# Substitutions in a minibinder against a GIY-YIG domain protein

Target, a GIY-YIG domain-containing protein from Sphingomonadaceae: MIERTPCVYILANRYNGAMYVGVTSNLIGRVLQHREGRFDGHTKKYGILRLVHFEIADTMDAAITREKQLKRWRREWKRNLIEAHNPMWNDLAVGFGLPSLPVALDRTADPGTRPG

Starting minibinder, 93 residues: QKKLSIFAAPKFITKYQQLINEIKPGGSDEKGAKNQQEMFKIIRKKAKKLSPKQKEKLKKGLVKVGKKMDPSLSEKEFSKDVDKFLDILKKEN

The site on the target includes a strand carrying Phe54, Glu55 and Ile56, the following loop with Ala57 and Asp58, and helical residues such as Leu27, Ile28 and Phe96. The binder meets it with its N-terminal loop and helices 1, 2 and 4. All structures and outcomes here are computed rather than measured, so real binding may differ.

## 1. A9Q

Problem: Binder Ala9, in the N-terminal loop, grazes target His85. What does A9Q do?

Solution: Computed binding goes down, and the starting design remains the current lead. The mutant cannot be placed reliably, so its contacts offer no explanation.

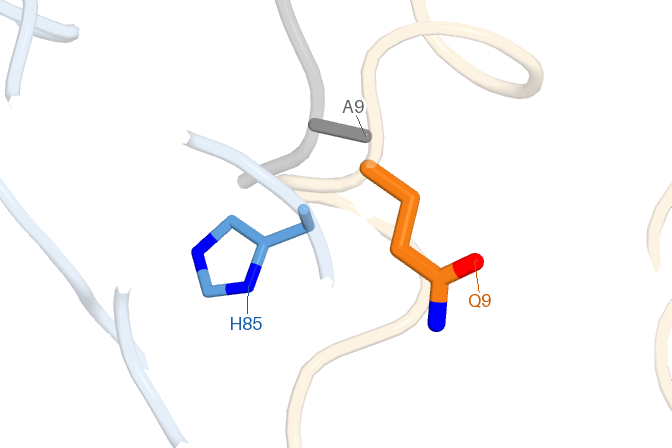
A9Q beside target His85, with the old side chain gray, the new one orange and target residues blue. Here and below, any dashes link polar atoms that lie close in one sampled model; the text goes by what most predictions agree on, which may be fewer bonds.

## 2. K3F

Problem: Binder loop residue Lys3 has no stable target contact. What follows from K3F?

Solution: Predicted binding is improved, making this the current lead. Phe3 lies against target Glu55, Ala57, Ala62 and Arg66, and binder Leu4 gains a backbone hydrogen bond with target Ile56. The ring probably anchors the loop alongside the strand.

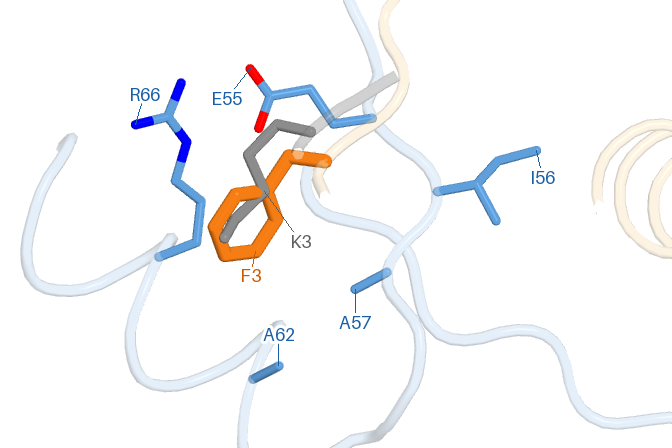
K3F with target Glu55, Ile56, Ala57, Ala62 and Arg66.

## 3. F7K

Problem: Binder loop residue Phe7 rests on target Phe54 and Ile56. How does F7K fare?

Solution: Computed binding goes down sharply, and no reliable pose emerges. A charged chain is likely a poor replacement for a ring on this hydrophobic patch.

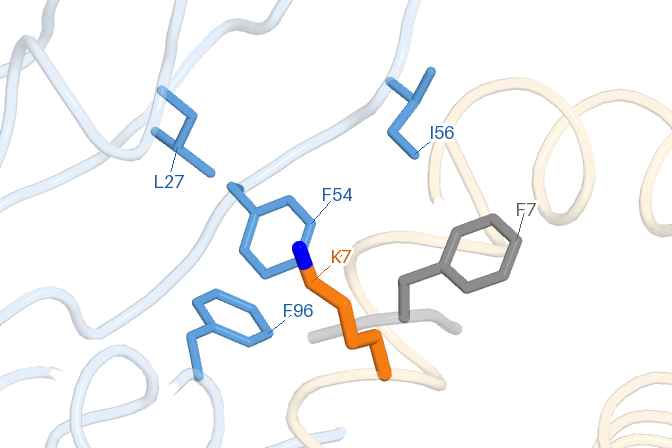
F7K overlaid on the earlier pose, with target Leu27, Phe54, Ile56 and Phe96.

## 4. N93V

Problem: The binder's C-terminal Asn93 brushes target Asn26, Gly29 and Leu32. What does N93V do?

Solution: Predicted binding is essentially unchanged, so Asn93 stays. Valine contacts target Ile28 and Leu32, but perhaps adds little at a mobile chain end.

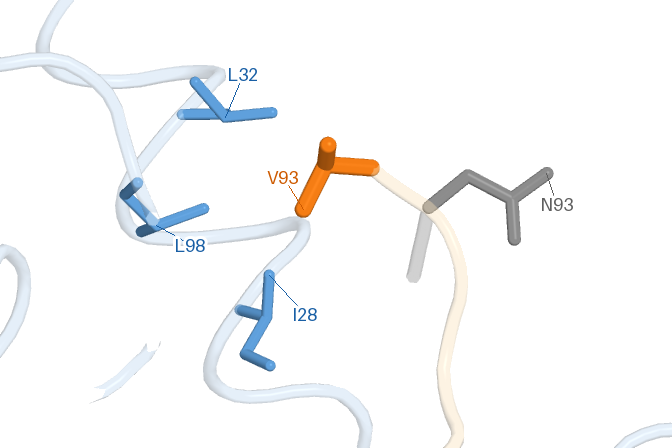
N93V near target Ile28, Leu32 and Leu98, with the old binder overlaid on the new pose.

## 5. F40G

Problem: Phe40, in binder helix 2, covers target Val94, Gly95 and Gly97. What happens with F40G?

Solution: The predicted effect is positive, and the substitution is kept. Gly40 only skims target Val94 and Gly97. Binder Arg44 settles against Gly97, while binder Ser5 and Ala9 lose contact with target His85. The contacts do not clearly explain the gain.

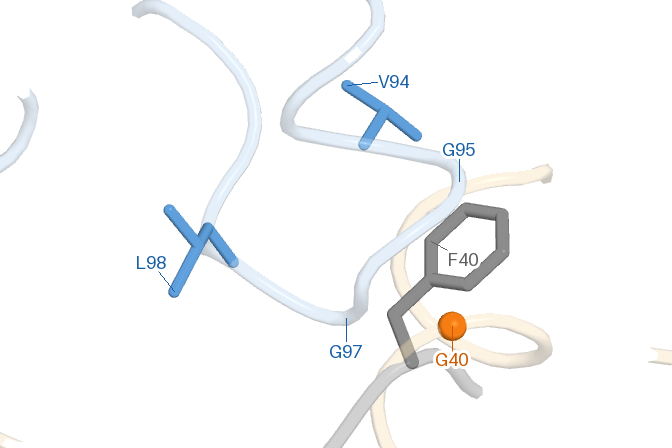
F40G with target Val94, Gly95, Gly97 and Leu98.

## 6. F7K

Problem: Binder Phe7 still contacts target Phe54 and Ile56. What does F7K do alongside binder Gly40?

Solution: Predicted binding is again greatly reduced, with no dependable pose. The ring appears necessary in both backgrounds.

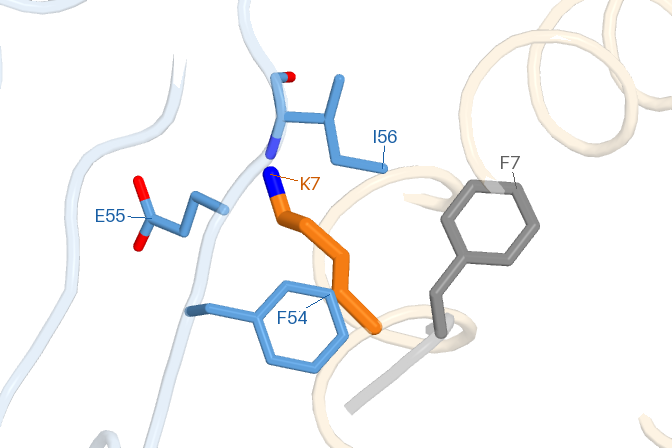
F7K with target Phe54, Glu55 and Ile56.

## 7. I88K+K91I

Problem: In binder helix 4, Ile88 sits among target Thr5, Cys7, Leu27, Ile28 and Ile56, while Lys91 meets target Glu3 and Asn26. How does I88K+K91I fare?

Solution: The predicted effect is strongly negative, and the binder's placement becomes uncertain. Burying a charge at position 88 is a plausible cause, though neither substitution is tested alone.

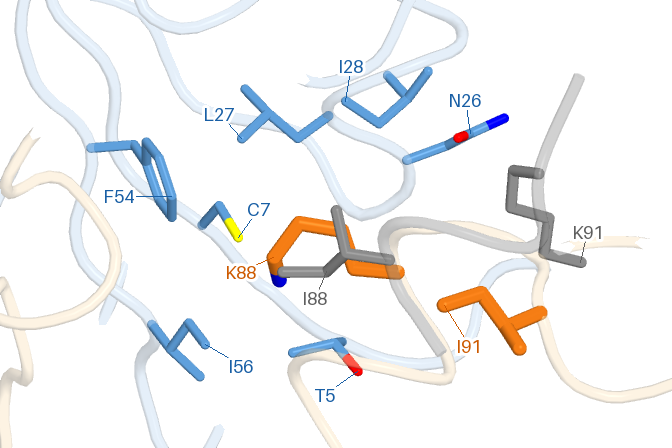
I88K+K91I with target Thr5, Cys7, Asn26, Leu27, Ile28 and Ile56.

## 8. K84F

Problem: Lys84, in binder helix 4, touches target Ile56 and forms a salt bridge with target Asp58. What does K84F do?

Solution: Computed binding goes down. Phe84 contacts target Thr5 and Ile56, which apparently does not repay the lost charge pair.

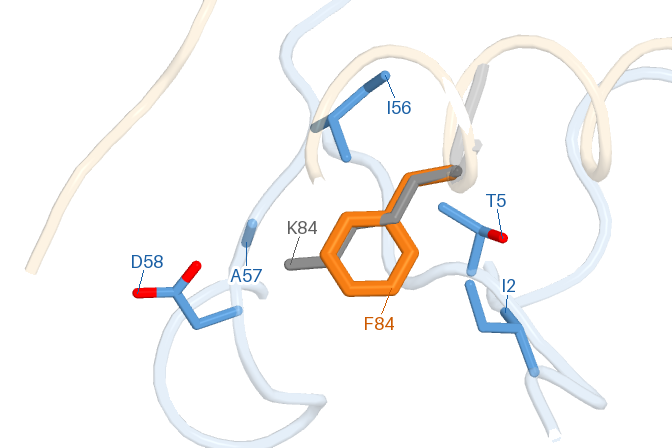
K84F with target Thr5, Ile56, Ala57 and Asp58.

## 9. F85Y+I88R

Problem: In binder helix 4, Phe85 meets target Phe96, and Ile88 fills the patch around target Cys7, Leu27 and Ile28. What follows from F85Y+I88R?

Solution: Predicted binding is greatly reduced, leaving no trustworthy pose. Both substitutions bring polar groups to a nonpolar surface, and either could be responsible.

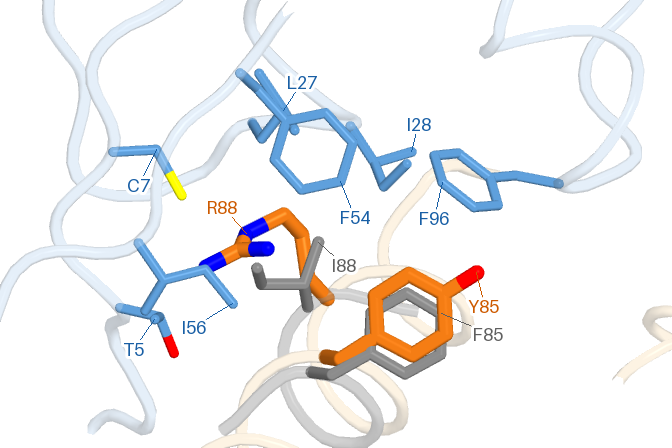
F85Y+I88R overlaid on the earlier pose, with target Cys7, Leu27, Ile28, Ile56 and Phe96.

## 10. D81F

Problem: Asp81, in binder helix 4, lacks a consistent target partner. What happens with D81F?

Solution: Computed binding goes up sharply, and this mutant becomes the current lead. Phe81 covers target Ile56, Ala57 and Asp58. Binder Lys2 gains a backbone hydrogen bond with Asp58, and contacts with target His85 return. The added packing seems to outweigh the losses, which include binder Lys84's salt bridge.

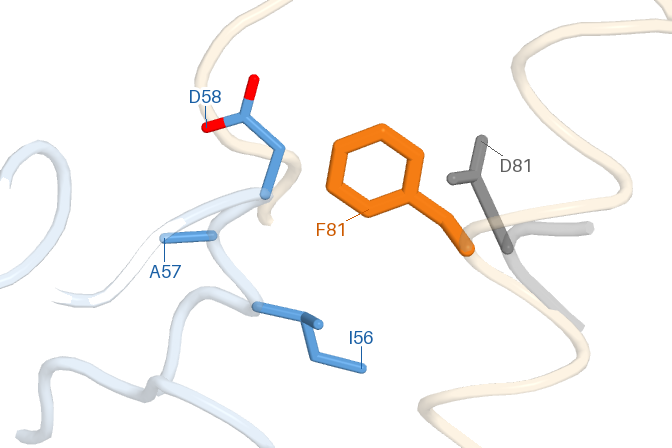
D81F with target Ile56, Ala57 and Asp58.

## 11. F7Y

Problem: Binder Phe7 lies on target Phe54 and Ile56. What does F7Y, which adds a hydroxyl, do?

Solution: The predicted effect is strongly negative. Tyr7 keeps both partners, and binder Lys80 gains a salt bridge with target Asp58, so the contacts leave the drop unexplained. The hydroxyl may be costly to bury.

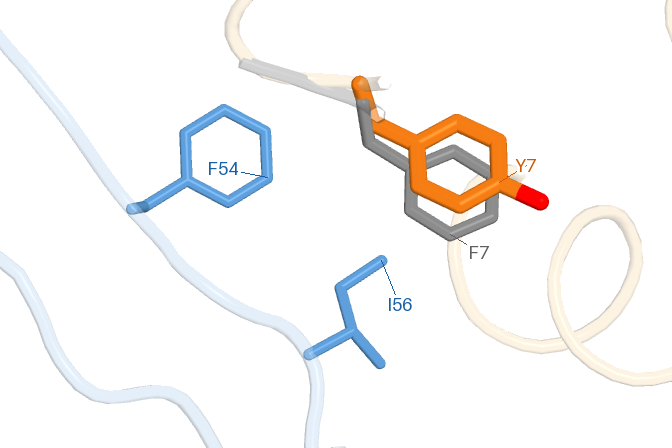
F7Y with target Phe54 and Ile56.

## 12. F85V

Problem: Binder Phe85 now spans target Ile56 and Phe96. How does F85V fare?

Solution: Computed binding goes down steeply. Val85 reaches only Phe96, the pose shifts, and binder Lys2 and Phe3 lose contacts. Valine is probably too short to bridge the patch.

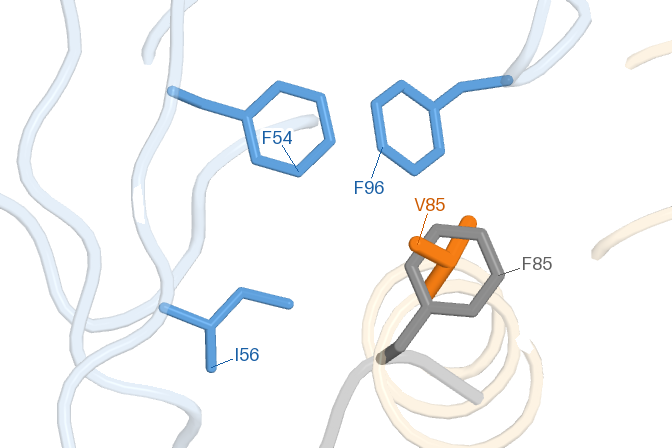
F85V with target Phe54, Ile56 and Phe96.

## 13. D87E+E92L

Problem: In binder helix 4, Asp87 touches the similarly charged target Glu3, while Glu92 has no lasting contact. What does D87E+E92L do?

Solution: Predicted binding is improved, and both substitutions are carried forward. Glu87 meets target Thr5, binder Leu92 nestles against target Ile28, Phe96 and Leu98, and binder Arg44 hydrogen-bonds to the backbone of target Gly97. Hydrophobic burial and eased repulsion may both contribute.

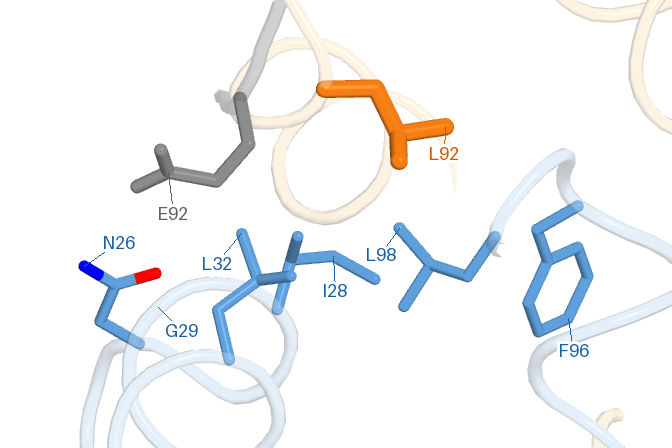
E92L with target Ile28, Leu32, Phe96 and Leu98.

## 14. R44D+F85L

Problem: Arg44, in binder helix 2, bonds to target Gly97, and binder Phe85 contacts target Ile56 and Phe96. What follows from R44D+F85L?

Solution: Predicted binding is greatly reduced. Asp44 loses the hydrogen bond and merely grazes target Phe96 and Gly97, while Leu85 keeps only Ile56. Either loss could account for the drop.

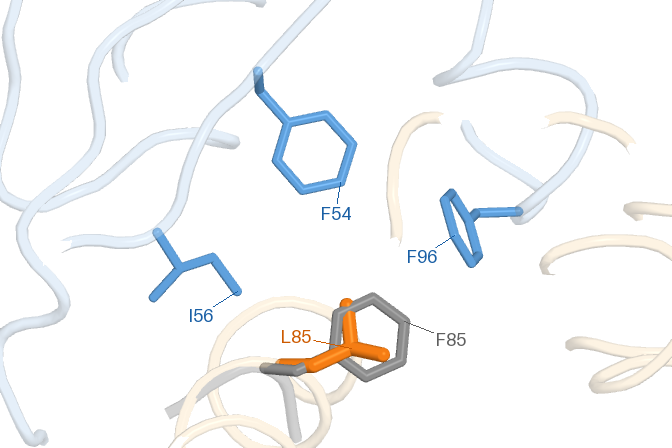
F85L with target Phe54, Ile56 and Phe96.

## 15. F81S

Problem: Binder Phe81 covers target Ile56, Ala57 and Asp58. What happens with F81S?

Solution: Computed binding goes down sharply. Ser81 hardly reaches Ile56, and binder Lys2 loses its backbone bond. New hydrogen bonds from binder Lys84 to the target backbone apparently cannot replace the ring.

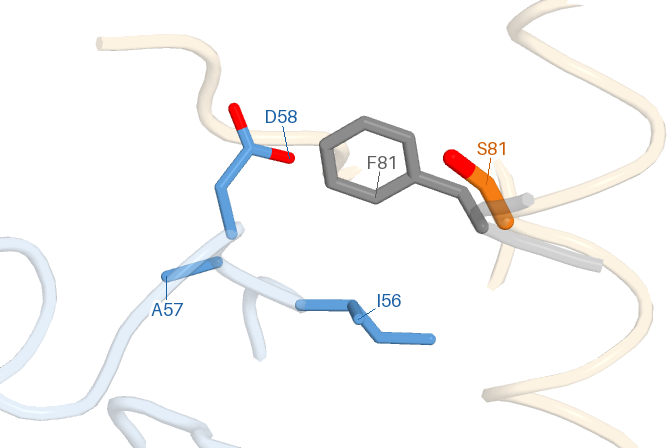
F81S with target Ile56, Ala57 and Asp58.

## 16. F3D

Problem: Binder Phe3 rests against target Glu55, Ala57 and Arg66. What does F3D do?

Solution: The predicted effect is strongly negative. Asp3 sits near the negative Glu55, and binder Lys2 and Leu4 lose their backbone bonds to the target. Repulsion and lost packing likely loosen the loop.

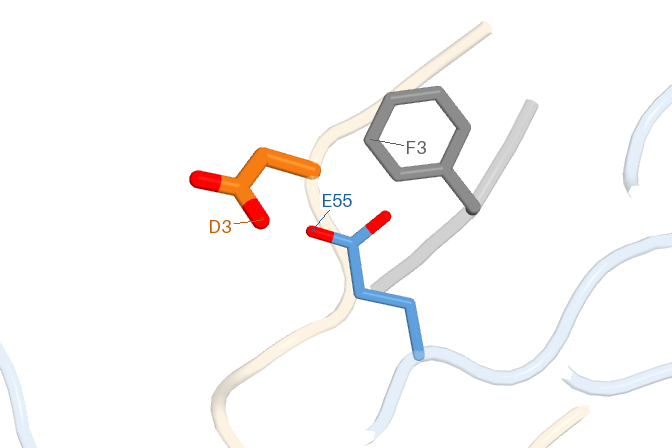
F3D near target Glu55, with the old binder overlaid on the new pose.

## 17. A9S+F81D

Problem: Binder Ala9 contacts target His85, and binder Phe81 lies over target Ile56 to Asp58. How does A9S+F81D fare?

Solution: Predicted binding is greatly reduced. Ser9 only brushes target His85 and Leu92, while Asp81 faces the like charge of target Asp58. Given F81S, losing the ring may suffice, though serine's share is unknown.

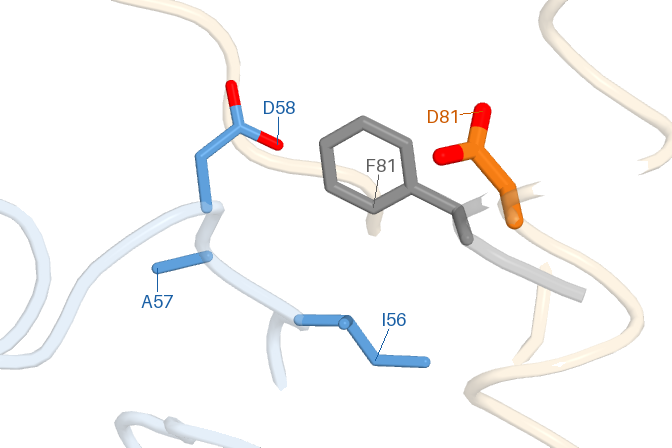
F81D with target Ile56, Ala57 and Asp58.

## What this target wants from a binder

The best design is mutant 13, carrying K3F+F40G+D81F+D87E+E92L, with predicted binding greatly improved over the start: QKFLSIFAAPKFITKYQQLINEIKPGGSDEKGAKNQQEMGKIIRKKAKKLSPKQKEKLKKGLVKVGKKMDPSLSEKEFSKFVDKFLEILKKLN

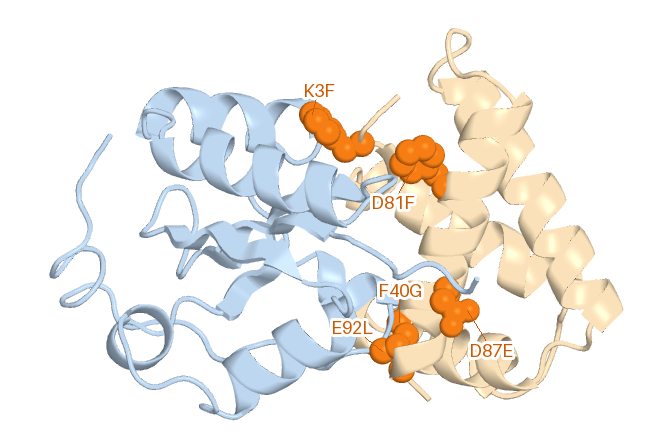
The whole final complex, with the target pale blue, the binder pale orange and side chains that differ from the start as orange spheres.

The predictions favor phenylalanine at binder positions 3, 7, 81 and 85, covering the target from Phe54 to Asp58 and across to Phe96. The rings at 3 and 81 also seem to support backbone pairing by binder Leu4 and Lys2. Aliphatic side chains at binder 88 and 92 appear to suit the surface around target Ile28, although that evidence comes from paired substitutions, as it does for binder Arg44 and Glu87. Elsewhere in the binder, the predictions prefer alanine at 9, and glycine at 40 and lysine at 84 over phenylalanine.

They disfavor charged or polar groups on the hydrophobic patches, even a hydroxyl on binder Phe7, along with smaller replacements for the four rings and acidic side chains beside target Glu55 or Asp58.